How does a helix grip a surface where greasy side chains lie among polar and charged ones? It must cover the first kind without leaving the second short of partners. That is the problem posed by the strands and loops of a YbaY family lipoprotein from Providencia, here paired with a 79-residue minibinder. Every structure and binding outcome below is computed, not measured.

Target: MSYFTHTPAYNINGNIYSHSYDIPENSTITLSLTSIQQNENNAKSNLDYSFKTKSAGRSIAFTVALPEEFQSKRYTLGMSARIEKDGELIMMSNKLSPIPENMSEVVLLL

Starting binder: DEEDEEEELELKLYAFFKIERFSFLYERYMRRGKSESDLRALKAAYKDLVNFAKDNPSAYAEFEFTFKTIKKKIKELEQ

Structure prediction before any mutation:
């Protein structure tokens, strides 16, 4: 491992896969991070990340920043994806994907 | 204990997602002209939600009002 590579400890990375259809170009992908805080009133929150596709495809890699607060407290985290085109929902995760402790290799299935 | 609480939180997180997924599919069905394919997807999401609630009633306790609203929406679609 190169110790000159600065990888922020606060990133989630993984892939979105579509099993049946291409994700169209010029689509808006929204990743929703859902969290429940263990040591309070079980507060729930969604943090959305959005980006656009430039080409159609079956697989999209992503990296998104995790707010520092989730690193210092006990949280249960999950992630989902949805795809919108021309203001319409065209694809959405069937299941919420758990986020592993190392926050890497998250798989979101459409 | 903490392990039991973490498992309960995970189930609540899944319950929350299934409710949100239903809501997104309901809005799509209503906005896209109430197509038969969108209705099938919506009903599948409802069935998944109902089955999860049967297996995990404590995860849905705080969502009881929302679940009643979802049931009402499905009943209205069958009229």
């Amino acid at each position: 491992m190169s110790y000159f590579t600065h990888t922020p400890a606060y990133n989630i990375n993984g892939n979105i896969y579509s099993h049946s259809y291409d994700i169209p170009e010029n689509s808006t992908i929204t990743l929703s991070l859902t969290s429940i805080q263990q040591n309070e009133n079980n507060a729930k929150s969604n943090l959305d990340y959005s980006f656009k596709t430039k080409s159609a495809g079956r697989s999209i890699a992503f990296t998104v920043a995790l707010p520092e607060e989730f690193q210092s407290k006990r949280y249960t985290l999950g992630m989902s994806a949805r795809i919108e085109k021309d203001g319409e929902l065209i694809m959405m995760s069937n299941k919420l994907s758990p986020i592993p402790e190392n926050m890497s290799e998250v798989v979101l299935l459409l | 204990d903490e392990e039991d609480e973490e498992e309960e939180l995970e189930l609540k997180l899944y319950a929350f997602f299934k409710i949100e997924r239903f809501s997104f599919l309901y809005e799509r069905y209503m906005r896209r002209g109430k197509s038969e394919s969108d209705l099938r997807a919506l009903k599948a999401a409802y069935k998944d939600l109902v089955n999860f609630a049967k297996d995990n009633p404590s995860a849905y306790a705080e969502f009881e009002f929302t679940f009643k609203t979802i049931k009402k929406k499905i009943k209205e679609l069958e009229q």

Substitutions always belong to the binder and are made on the best design so far. Initially, the binder's first helix supplies most contacts, helped by loop residues R32, E62 and F63.

Round 1. How do R21N, R31K and E62Q change binding?

Prediction: They erode it severely, and no reliable complex emerges. Binder R21 originally packs against target M92 and N94 and hydrogen-bonds to the S93 backbone. R31 bonds to the target's G87 backbone, and E62 pairs with its K44. Shorter or uncharged replacements plausibly weaken these links.

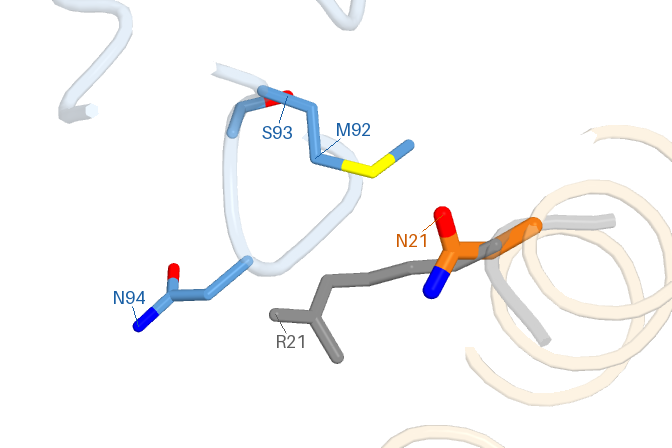
R21N beside target M92, S93 and N94, with the old side chain gray, the new orange and the target blue. Throughout, dashed lines are the polar contacts of just the one model drawn; the discussion ignores those that don't recur across predictions.

Round 2. Does the E10L, K12V, R28L version improve binding?

Prediction: No, binding declines. L10 gains packing against target T76 and P98, and V12 against I36. L28 still touches target L89 but cannot hydrogen-bond to its backbone, and R31 loses its bond too. These polar losses may outweigh the added packing.

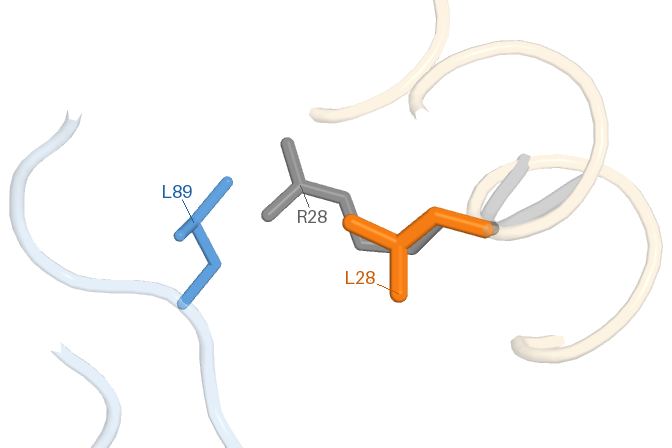
R28L beside target L89.

Round 3. After E6A, L9I and F17E, does the binder hold on more or less avidly?

Prediction: Far less avidly, it seems, with no credible pose. E6 only grazes the target, whereas L9 rests against its I36, Q38 and N42, and F17 covers S80 and M92 through L96. Burying a charge in place of that ring is the likeliest problem.

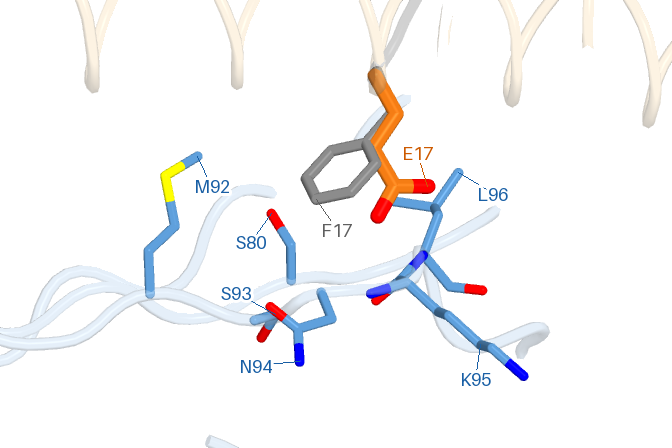
F17E with target S80 and M92 through L96.

Round 4. Might the E2L, E10D, R28W variant bind more poorly?

Prediction: Yes, much poorer binding is expected. Positions 2 and 10 make little contact before or after. W28 spreads over target G87, E88 and L89 but forfeits arginine's backbone hydrogen bond, suggesting that bulk is no replacement for it.

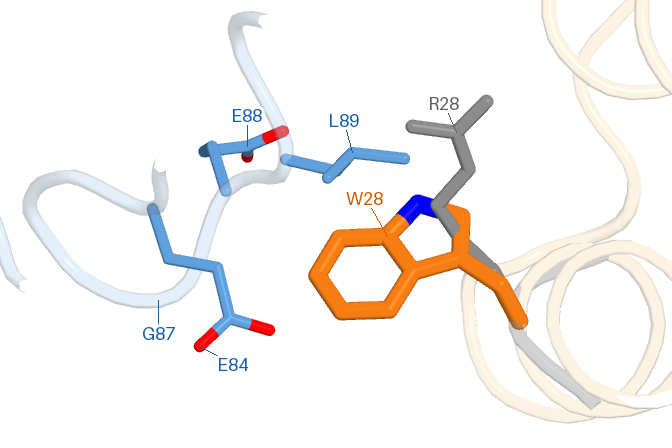
R28W among target E84, G87, E88 and L89.

Round 5. What do L9R, F16Y and R31D do to binding?

Prediction: They erode it sharply, leaving no dependable pose. R9 would bring charge against target I36, Y16 adds a hydroxyl to the ring lying on T34 and K44, and D31 puts an acid near E88. Any could contribute.

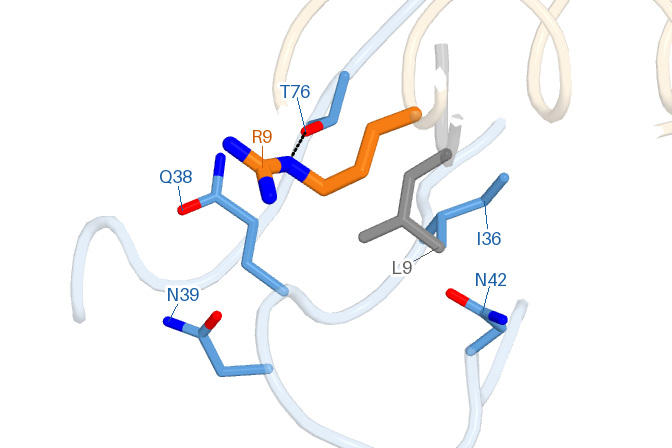
L9R near target I36, Q38 and N42.

Round 6. Is binding improved with E5L and E10W?

Prediction: Yes, it improves, and both substitutions carry forward. L5 touches target Q38, as the glutamate did. Where E10 merely brushed target T76, W10 packs against T76, G78, L96 and P98. A broad ring covering this largely nonpolar patch probably explains the gain, though it is not tested alone.

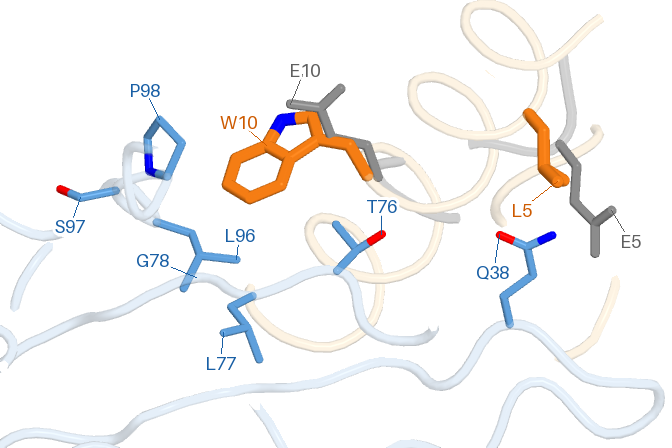
E10W and E5L with target Q38, T76, G78, L96 and P98.

Round 7. With L5Y, R31Y and R32Y, is binding more or less avid?

Prediction: Much less avid, apparently, and the placement is uncertain. L5 touches target Q38 and R31 is now marginal, but R32 forms a salt bridge with target E88. Tyrosine cannot supply that charge, a possible cause.

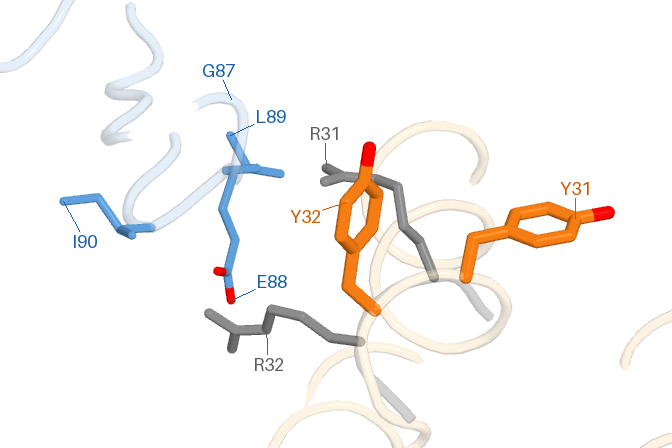
R31Y and R32Y near target G87 through I90.

Round 8. Should L9D, K12M and F24Y make binding poorer?

Prediction: Yes, far poorer. D9 loses leucine's packing on target I36, while M12 barely reaches I36 and loses lysine's hydrogen bond to N42. Y24 keeps its packing on target R82 and M92 and adds a bond to R82, so the trouble more likely lies around I36.

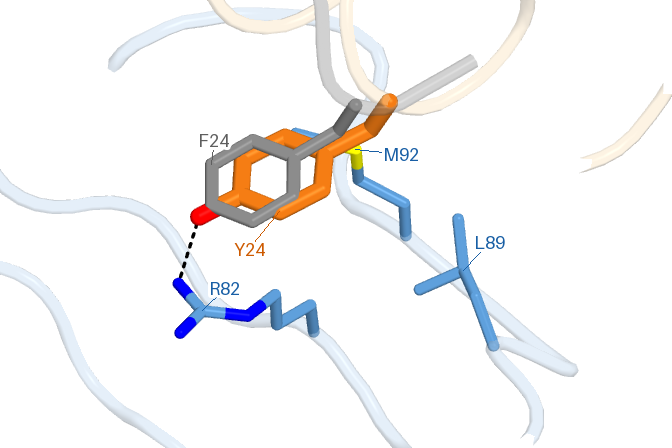
F24Y beside target R82, L89 and M92.

Round 9. How do F24N and E62Q affect binding?

Prediction: They erode it. N24 still touches target M92 but no longer R82, and neutral Q62 loses the salt bridge to K44. Both ring and charge look useful, although their effects cannot be separated.

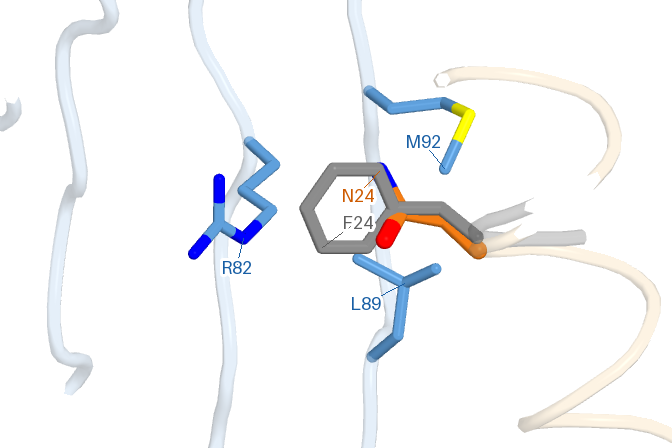
F24N beside target R82, L89 and M92.

Round 10. Does the Y14F, E20D, R28E version bind better?

Prediction: No, binding declines steeply. F14 retains target L96 but lets go of K95. The shorter D20 loses the hydrogen bond to target N46, and E28 loses the one to L89's backbone. Reach and charge may both matter.

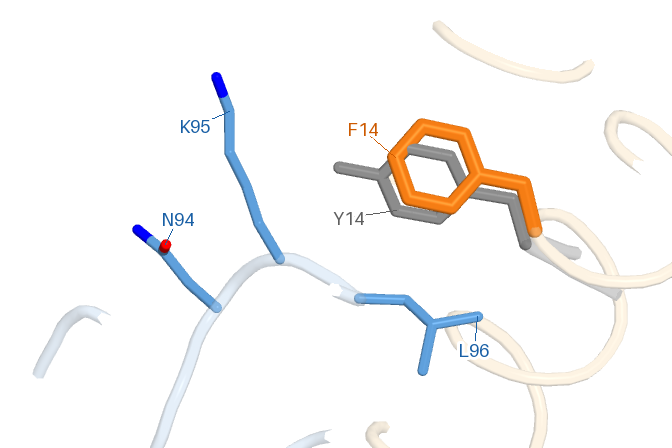
Y14F near target N94, K95 and L96.

Round 11. Do L13H, F17V and F63A leave the binder more or less avid?

Prediction: Far less avid, it seems, without a trustworthy pose. L13 normally nestles among target T34, S35, I36, T76, L77 and L96, where polar histidine probably fits badly. V17 and A63 also remove rings that lie against target L96 and K44, respectively.

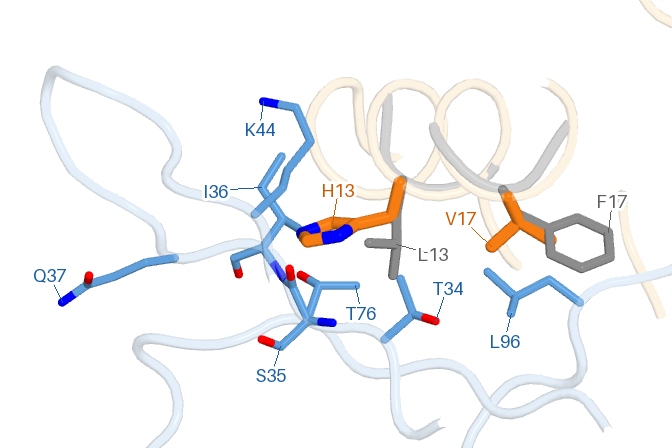
L13H and F17V with target residues including T34, I36, T76 and L96.

Round 12. Might D38N and K72R weaken binding?

Prediction: No, binding should be similar. These positions, in the binder's second and fourth helices, make no lasting target contact before or after, which probably explains the tolerance. Neither substitution is kept.

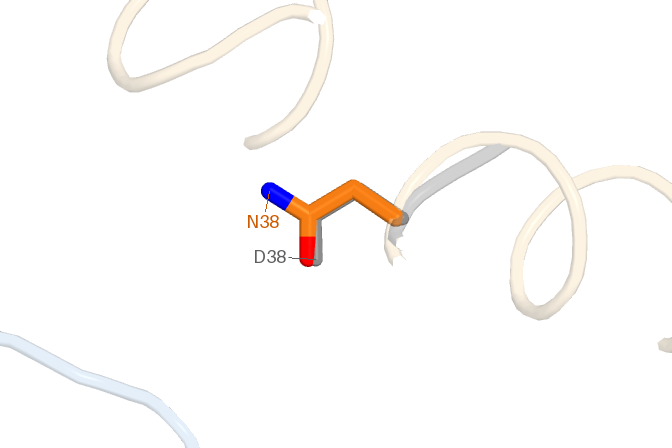
D38N, with no target residue close enough to draw.

Round 13. What effect do L9R and F24K have on binding?

Prediction: They erode it heavily, and no convincing complex forms. Both swap hydrophobic packing for positive charge, R9 beside target I36 and K24 beside M92 and R82, which may repel it.

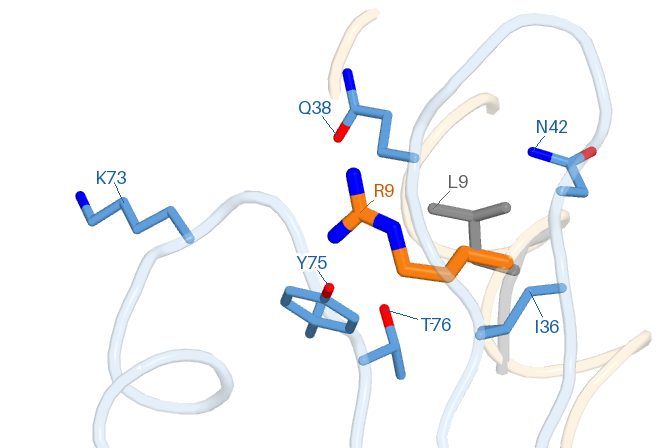
L9R near target I36, Q38, N42 and T76.

Round 14. Does binding improve with L13R and F16Y?

Prediction: No, it falls greatly, with no settled pose. Arginine would have to bury its charge in leucine's niche between target I36 and L96. Y16, replacing the ring on target T34 and K44, again has a disruptive companion, so its own effect is unclear.

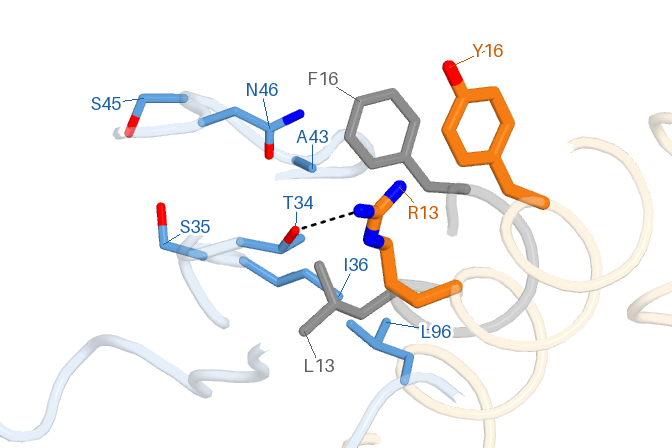
L13R and F16Y near target T34, I36, S45 and L96.

Round 15. After R21V and F63V, is the grip more or less avid?

Prediction: Much less avid, it seems. V21 keeps target M92 but loses N94 and the hydrogen bond to S93's backbone, while V63 leaves K44. Valine appears too short, and it has no side-chain hydrogen-bond donor.

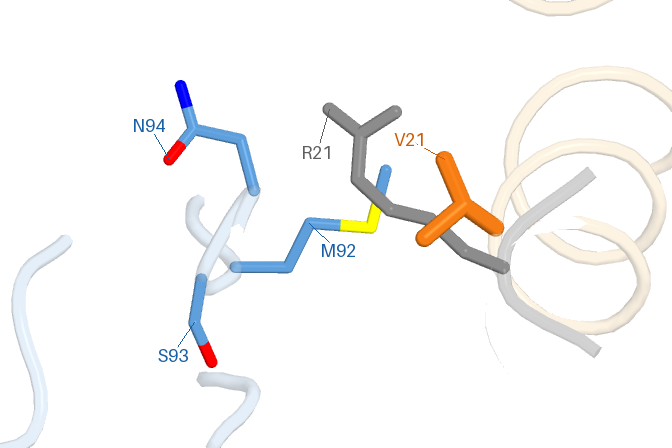
R21V beside target M92, S93 and N94.

Round 16. Might the K18Y, F24Y, K68A variant bind more poorly?

Prediction: No, it should bind better, and all three carry forward. Unlike K18, Y18 engages the target, hydrogen-bonding to N94's backbone. Y24 preserves the packing on target R82 and M92 while bonding to R82 and E84. Position 68 stays out of contact, so the hydroxyls are the likely contributors.

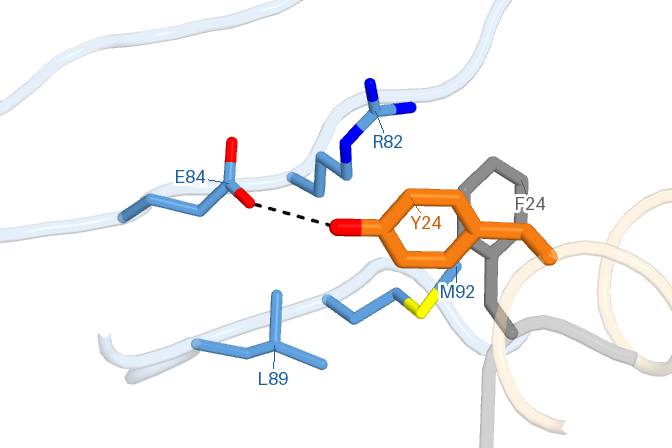
F24Y with target R82, E84, L89 and M92.

Round 17. How do F16D, S37E and K72R alter binding?

Prediction: They erode it. D16 gains a salt bridge to target K44 but surrenders the ring's packing on T34, K44 and S45, and binder Y18 and E20 lose their hydrogen bonds. Positions 37 and 72 make no steady contact, so an exposed ion pair seems a poor trade for the ring.

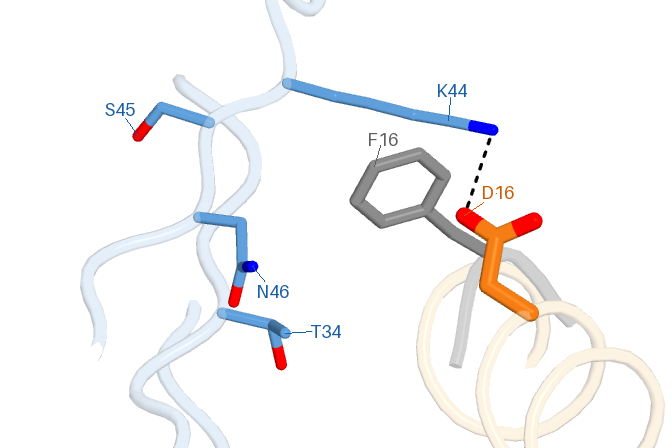
F16D near target T34, K44, S45 and N46.

Round 18. Is the L9N, Y14F, E62D version an improvement?

Prediction: No, binding declines. N9 keeps target I36 but trades Q38 for T76. F14 loses packing on target K95 and the hydrogen bond to L96's backbone, and D62, perhaps too short, loses the salt bridge to K44.

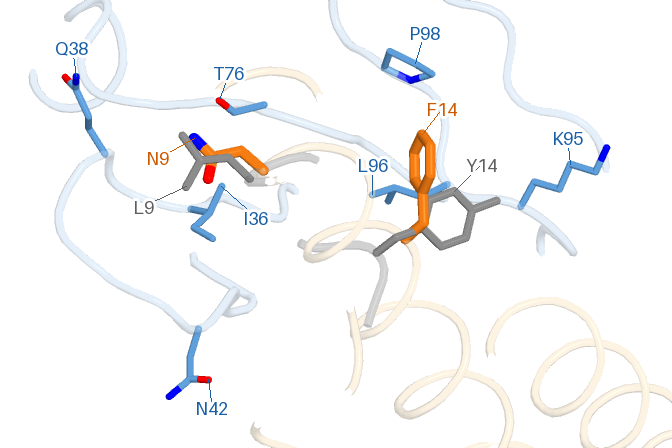
L9N and Y14F with target I36, Q38, T76, K95 and L96.

The best design overall comes from round 16. It carries E5L, E10W, K18Y, F24Y and K68A, and is predicted to bind better than the start, with a confidently modelled interface.

Final binder: DEEDLEEELWLKLYAFFYIERFSYLYERYMRRGKSESDLRALKAAYKDLVNFAKDNPSAYAEFEFTFATIKKKIKELEQ

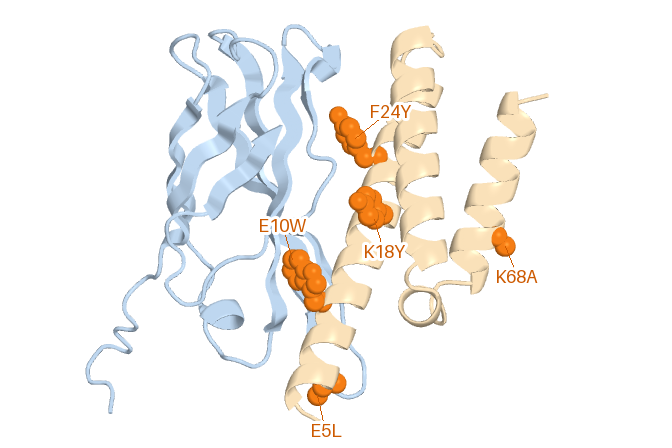
The final complex, with the target pale blue, the binder pale orange and side chains that differ from the start as orange spheres.

The predictions favor a hydrophobic stripe along the binder's first helix: L9 against target I36, L13 between I36 and L96, W10 over G78, L96 and P98, F16 on T34 and K44, and F17 on S80 and N94 through L96. Around it they favor tyrosines that can hydrogen-bond, with Y14 and Y18 reaching the target backbone and Y24 meeting R82 and E84.

Long charged side chains complete the modelled interface. Binder K12 bonds to target N42, E20 to N46 and R21 to the S93 backbone. R28 and R32 pair with target E84 and E88, and E62 with K44, against which F63 also packs.

Because substitutions come in groups, these preferences are inferences. The predictions argue against putting charge into the stripe, replacing its rings with small side chains, or shortening or neutralizing the polar partners around it.